The target is an integrase DNA-binding domain-containing protein from Bacillota, possibly a single domain of it: MISKRRDDKCRVLQQGEWQEPSGRYRYKYTDSLGKRKILYSWRLKEADKMPEGKRADLSLREKERKVQSLQMQGITGSNI

The starting binder is an antibody Fv with a heavy and a light variable domain: VH: EVQLLESGGGLEQPGGSLRLSCVVSGFSISNHWLNWVRQAPGKGLEWVAIISSGGGKTYHADSVKGRFTISRDDSKNTLFLQMNNLRAEDTAVYYCTTSDYDDKYLSFDFWGQGTLVTVSS VL: DIVMTQSPLSLPVSPGEPASISCRSTQSLESKDLEHLDWYLQKPGQSPQLLIYLVLQQASGVPDRFSGSGSGTYFTLKISRVEAEDFGVYYCVQGLRLPFTFGQGTKLEIK

The site spans several strands of the target, a loop that includes Glu52 to Leu58, and a helix carrying Lys63 and Lys66. It is rich in positive charge, with Arg24, Lys35, Arg36 and Lys37 on the strands and Lys54 and Arg55 in the loop. Among these lies a more hydrophobic stretch of Ile38, Leu39 and Tyr40. Antibody residues are marked here as heavy-chain or light-chain and numbered sequentially along each chain, not by an antibody convention.

At the start, CDR-H3 reaches target Arg24, Tyr40, Trp42, Lys54 and Arg55, while CDR-H1 rests on Glu52 and Gly53. The light chain covers the hydrophobic stretch, part of the loop and the helix. Each step alters the parent, meaning the best design so far, and is judged against it. All structures and binding outcomes here come from computation, and none has been measured.

The first step combines heavy-chain Gly26Tyr and Tyr105Gln. In the parent, Gly26 in CDR-H1 only grazes target Glu52, while Tyr105 in CDR-H3 lies against target Arg24 and Tyr40. Predicted binding is weaker, and the parent is kept. The variant cannot be placed reliably on the target, so its contacts are unknown. Glutamine may lose the packing of the ring, or tyrosine may strain a loop that relies on glycine's flexibility.

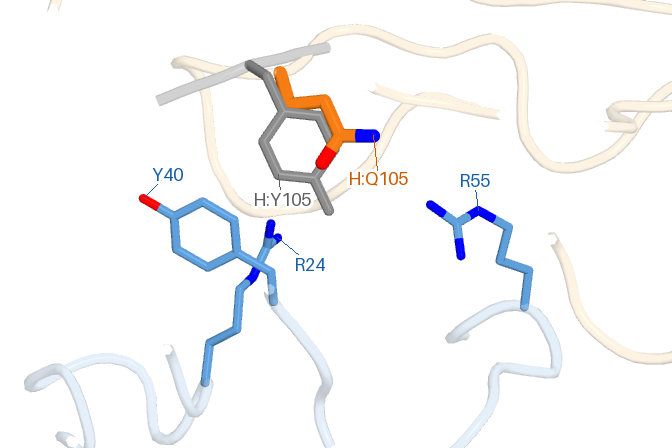
Heavy-chain Tyr105Gln is laid onto the parent's pose, with the old side chain gray, the new one orange, and target Arg24, Tyr40 and Arg55 blue. Each close-up shows one of several predicted models, with close polar atoms joined by dashes; the text goes by what most predictions agree on, which may be fewer bonds.

The next step pairs heavy-chain Tyr105Leu with light-chain Ala59Leu. The tyrosine contacts target Arg24 and Tyr40, whereas the alanine, in CDR-L2, has no consistent partner. The predicted effect is strongly positive, and both changes enter the parent. Heavy-chain Leu105 keeps both of the tyrosine's partners, and light-chain Leu59 now reaches target Arg55. Heavy-chain Asp100 also settles against target Trp42, although heavy-chain Lys104 leaves Tyr40 and light-chain Ser60 loses its packing with Ala56. The hydrocarbon stem of an arginine offers a surface that leucine can cover, which may explain the gain, but neither change can be credited alone.

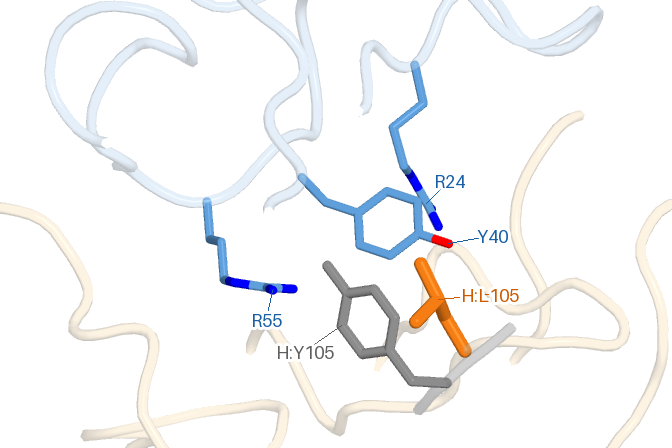
Heavy-chain Tyr105Leu is shown with target Arg24, Tyr40 and Arg55.

Light-chain Glu35Asp and Leu98Arg come next. Glu35 in CDR-L1 forms a salt bridge with target Lys35, and Leu98 in CDR-L3 makes no lasting contact. The pair is predicted to be advantageous and is carried forward. The shorter aspartate gives up the salt bridge and merely brushes target Lys37, while the arginine finds no stable partner. These contacts do not explain the improvement.

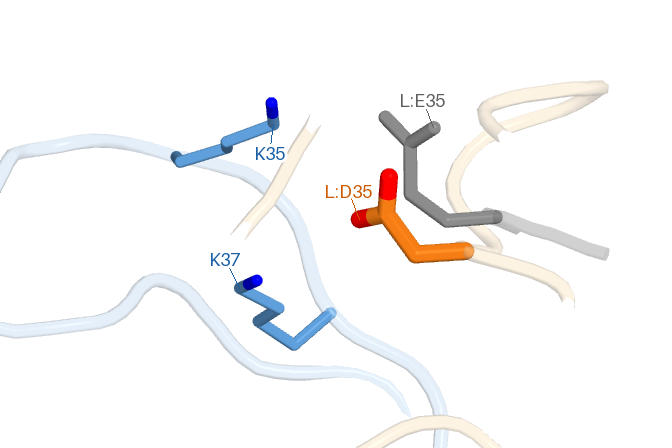
Light-chain Glu35Asp is shown with target Lys35 and Lys37.

Light-chain Tyr53Arg changes a framework residue. The tyrosine rests against target Arg55 and Asp57 and hydrogen bonds to Asp57, Lys63 and the backbone of Tyr40. Predicted binding is much weaker, so tyrosine stays. Arginine makes a salt bridge with target Asp57 but keeps none of the other contacts, and CDR-H3 shifts its interactions, losing the bridge from heavy-chain Asp100 to target Lys54. A new charge pair probably cannot replace a ring that links strand, loop and helix, especially when it brings positive charge near target Arg55 and Lys63.

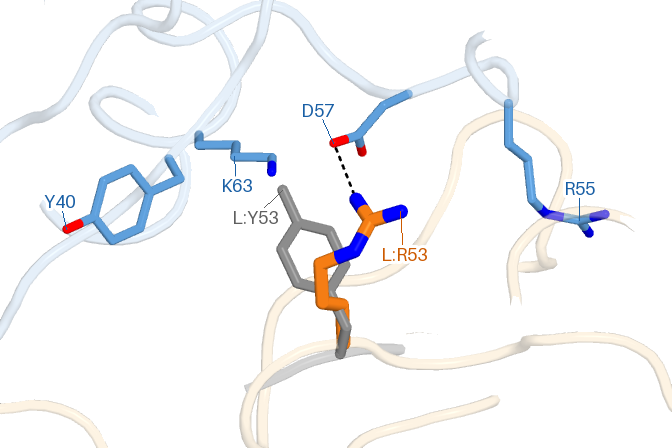
Light-chain Tyr53Arg is shown with target Tyr40, Arg55, Asp57 and Lys63.

Heavy-chain Phe27Tyr and Leu105Phe are then made together. Phe27 lies on target Glu52 and Gly53, and Leu105 on target Arg24 and Tyr40. The changes are predicted to be tolerated without a clear gain, and the parent stands. Tyr27 retains only the Gly53 contact, and nearby heavy-chain His32 loses its hydrogen bond to that glycine's backbone. Phe105 meets the same partners as leucine, suggesting that either nonpolar side chain can serve there.

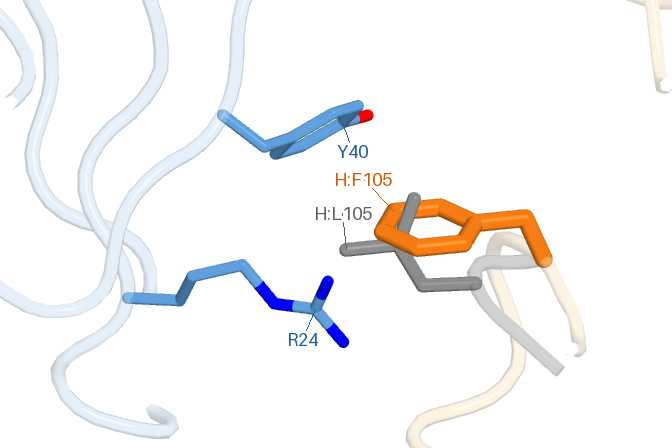
Heavy-chain Leu105Phe is shown with target Arg24 and Tyr40.

Light-chain Leu54Ile alters a CDR-L2 residue that leans on target Tyr40. Predicted binding is about the same, and leucine is retained. Isoleucine, which branches closer to the backbone, no longer holds that contact, and heavy-chain Leu105 slips off target Arg24. Neither contact seems to contribute much.

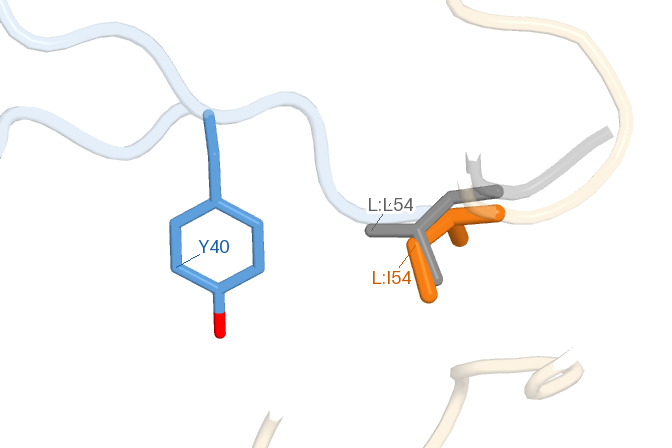
Light-chain Leu54Ile is shown beside target Tyr40.

Heavy-chain Tyr101Lys replaces a CDR-H3 ring that only skims target Lys54. The predicted effect is neutral, and the change is not adopted. The lysine has no regular partner, but its neighbours rearrange. Heavy-chain Asp102 and Asp103 gain salt bridges to target Lys54 and Arg55 respectively, while heavy-chain Lys104 loses one to target Glu20. The gains and losses may roughly cancel.

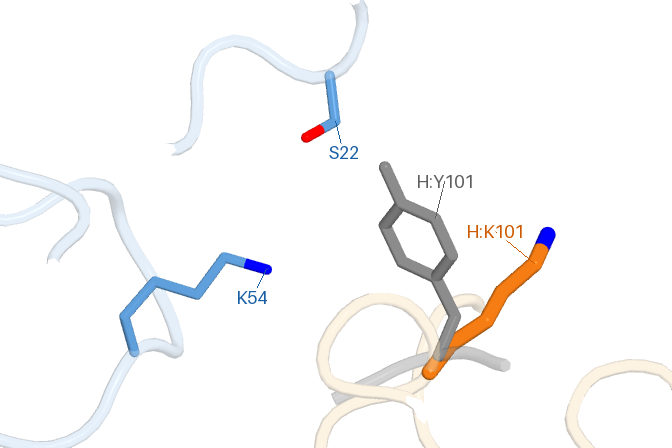
Heavy-chain Tyr101Lys is shown with target Ser22 and Lys54.

Another step joins heavy-chain Leu105Tyr to light-chain Gln57Asn. The leucine contacts target Arg24 and Tyr40. The glutamine, in CDR-L2, lies against target Leu39 and hydrogen bonds to Lys63 and the backbones of Ile38 and Tyr40. The predicted effect is negative, and both changes are dropped. The restored tyrosine makes only slight contact with Arg24. Asparagine keeps most of glutamine's interactions but misses the Ile38 backbone, plausibly because it is one carbon shorter. Either loss could account for the result.

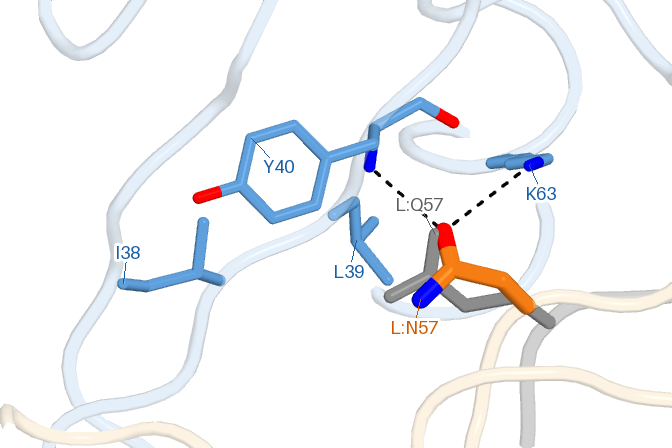
Light-chain Gln57Asn is shown with target Ile38, Leu39, Tyr40 and Lys63.

Heavy-chain Leu105Tyr is next combined with light-chain Leu59Ala, returning both positions to their starting residues. In the parent, Leu105 meets target Arg24 and Tyr40, and Leu59 covers target Arg55, Ala56 and Asp57. The pair is predicted to be very damaging, and the leucines remain. Tyrosine still touches Tyr40 and hydrogen bonds to Arg24, but alanine falls short of the loop. Light-chain Tyr53 also loses its bond to the Tyr40 backbone and its packing against Asp57. The drop is larger than in the preceding step, which also carries Tyr105, so Leu59 probably matters, although it is not tested alone.

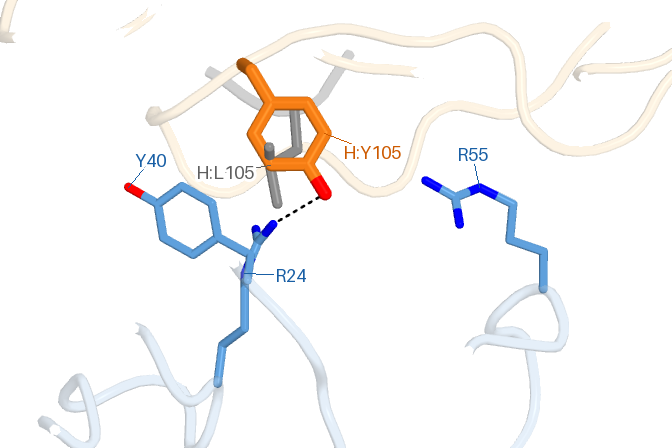
Heavy-chain Leu105Tyr is shown with target Arg24, Tyr40 and Arg55.

Heavy-chain Asp109Pro and light-chain Leu59Ile both face the target loop. Asp109 in CDR-H3 lies against target Arg55 and forms a salt bridge with it, while Leu59 spans Arg55 to Asp57. Predicted binding is far weaker, and the parent is unchanged. The modelled complex is too uncertain to reveal new contacts. Proline removes the negative charge and restricts the backbone, making it a likely cause, but isoleucine's different shape may contribute.

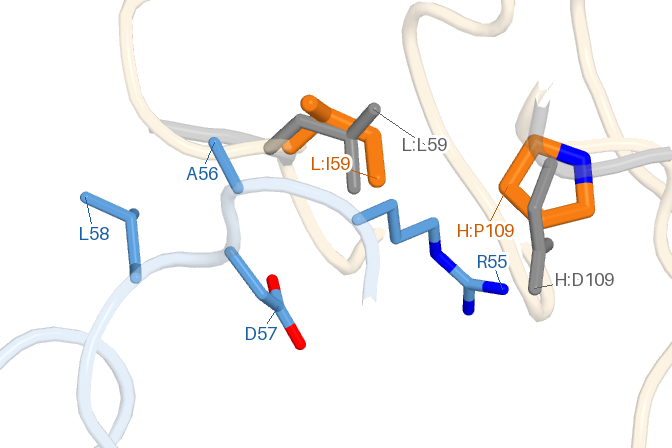
Light-chain Leu59Ile and heavy-chain Asp109Pro are overlaid on the parent's pose beside target Arg55, Ala56, Asp57 and Leu58.

Heavy-chain Asp100Thr and Ser107Ala both fall within CDR-H3. Asp100 hydrogen bonds to target Trp42 and sits against Lys54 in a salt bridge, while Ser107 just reaches target Arg55. The predicted effect is strongly negative, so neither is kept. Threonine still touches Lys54 but makes neither polar interaction, and alanine has no persistent contact. Losing a carboxylate on this basic surface is the likelier explanation, though the serine hydroxyl disappears at the same time.

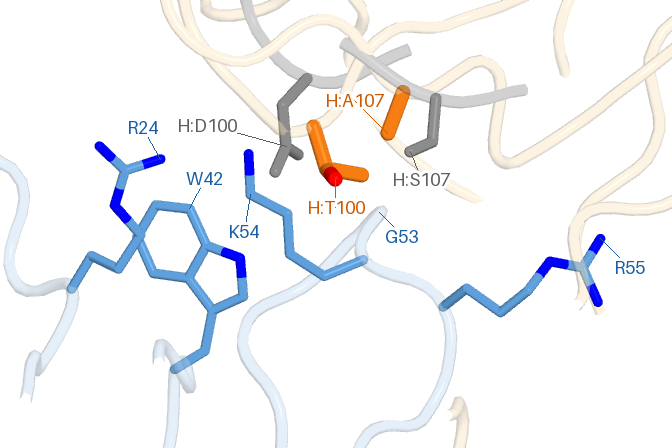
Heavy-chain Asp100Thr and Ser107Ala are shown with target Arg24, Trp42, Gly53, Lys54 and Arg55.

Light-chain Asp33Lys reverses the charge of a CDR-L1 residue resting on target Arg36 and Ile38. It is predicted to be highly damaging, and aspartate stays. The lysine leaves Ile38 and hardly meets Arg36. Farther away, heavy-chain Lys104 loses its bridge to target Glu20, and light-chain Ser60 its bond to the backbone of target Asp57. Repulsion from target Lys35, Arg36 and Lys37 is a reasonable inference, since charge can matter even where no salt bridge forms.

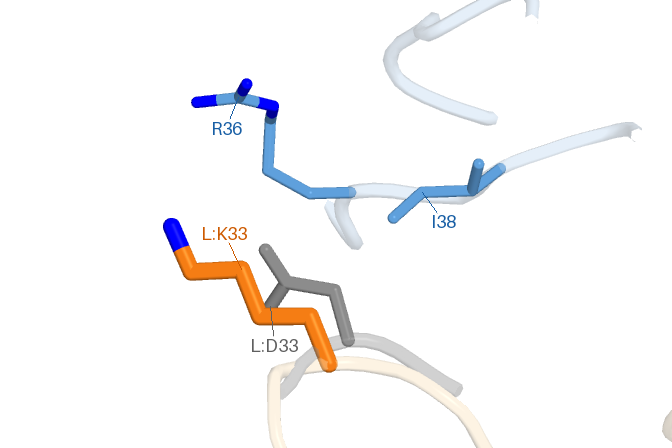
Light-chain Asp33Lys is shown with target Arg36 and Ile38.

Light-chain Gly95Leu adds a side chain in CDR-L3, where the glycine has no sustained contact with the target. Predicted binding is stronger, and this variant becomes the parent. The leucine does not engage the target either. Instead, heavy-chain Tyr101 now lies against target Ser22 and Arg24 and hydrogen bonds to Ser22. Meanwhile, heavy-chain His32 loses its hydrogen bond to target Gly53, Lys104 its bridge to Glu20, and Leu105 its contact with Arg24. The effect appears indirect, perhaps because leucine fills space between the antibody domains and repositions CDR-H3.

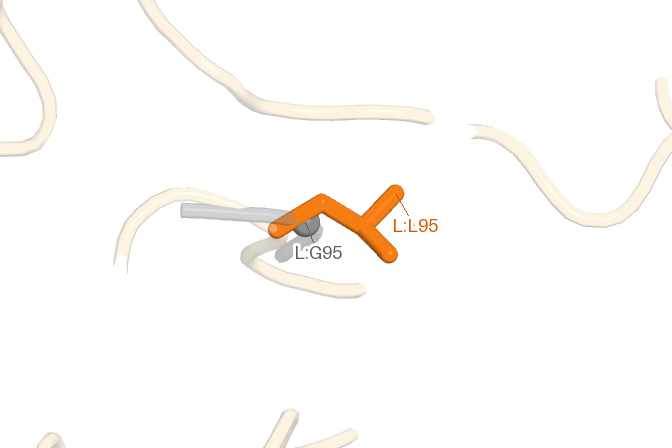
Light-chain Gly95Leu is shown with no target residue near enough to draw.

Heavy-chain Asp100Phe and light-chain Leu54Tyr introduce aromatic rings. The aspartate bonds to target Trp42 and Lys54, and the leucine touches target Tyr40. Predicted binding is much weaker, and the parent is retained. No dependable arrangement of the complex emerges, so the cause is uncertain. The result fits the earlier loss seen when Asp100 is replaced, but the larger residue at light-chain position 54 could also crowd the interface.

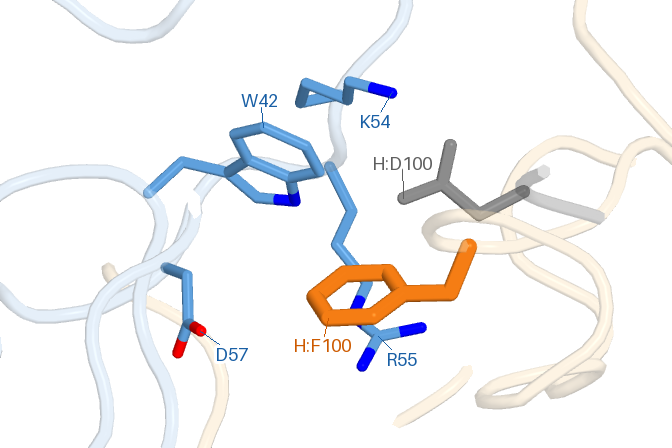
Heavy-chain Asp100Phe is laid onto the parent's pose with target Trp42, Lys54, Arg55 and Asp57.

Heavy-chain Leu105His changes a residue that now contacts only target Tyr40. The predicted effect is negative, and leucine stays. Histidine holds no stable contact, heavy-chain Asp100 loses its hydrogen bond to target Trp42, and heavy-chain Tyr101 leaves target Ser22. New contacts elsewhere, including heavy-chain Asp102 against target Arg24, apparently do not compensate. The polar imidazole probably suits the surface of Tyr40 less well than leucine or phenylalanine does.

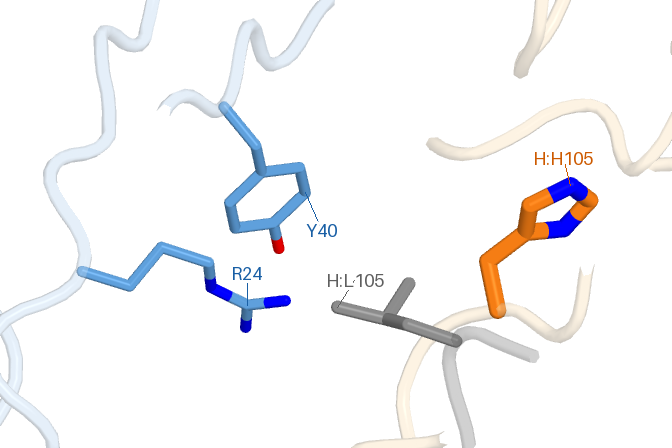
Heavy-chain Leu105His is shown with target Arg24 and Tyr40.

The best design overall carries heavy-chain Tyr105Leu and light-chain Glu35Asp, Ala59Leu, Gly95Leu and Leu98Arg. Its predicted binding is much stronger than that of the starting antibody, and its interface is modelled with confidence.

Its sequence is: VH: EVQLLESGGGLEQPGGSLRLSCVVSGFSISNHWLNWVRQAPGKGLEWVAIISSGGGKTYHADSVKGRFTISRDDSKNTLFLQMNNLRAEDTAVYYCTTSDYDDKLLSFDFWGQGTLVTVSS VL: DIVMTQSPLSLPVSPGEPASISCRSTQSLESKDLDHLDWYLQKPGQSPQLLIYLVLQQLSGVPDRFSGSGSGTYFTLKISRVEAEDFGVYYCVQLLRRPFTFGQGTKLEIK

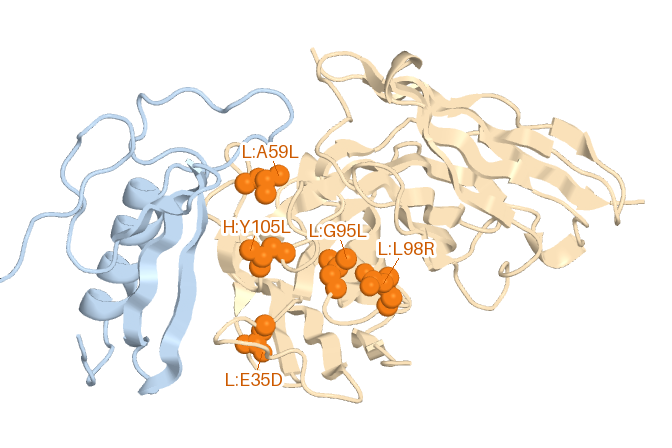
The whole final complex is shown with the target pale blue, the antibody pale orange, and side chains that differ from the start as orange spheres.

Against this target, the predictions favor acidic residues facing the basic side chains. Heavy-chain Asp100 pairs with target Lys54 and bonds to Trp42, heavy-chain Asp109 pairs with target Arg55, and light-chain Asp33 sits by target Arg36. Every variant that replaces one of these fares much worse, though only Asp33 is changed alone. Heavy-chain Asp102 and light-chain Asp64 add salt bridges to target Arg24 and Lys66, but their importance is untested.

The predictions also favor nonpolar packing around those charges. Target Arg55 is surrounded by heavy-chain Phe110 and light-chain Leu50, Tyr53 and Leu59, and target Tyr40 is well matched by leucine, or perhaps phenylalanine, at heavy-chain position 105. Light-chain position 53 appears to need tyrosine's ring and hydroxyl, while glutamine at light-chain position 57 has the reach to bond along the target strand. Behind the interface, leucine is preferred to glycine at light-chain position 95. Light-chain position 54 tolerates isoleucine, and heavy-chain positions 27 and 101 show some latitude, all as tested before Gly95Leu. The predictions argue against positive charge at light-chain positions 33 and 53, polar side chains at heavy-chain position 105, and removal of the CDR-H3 aspartates that hold the target loop.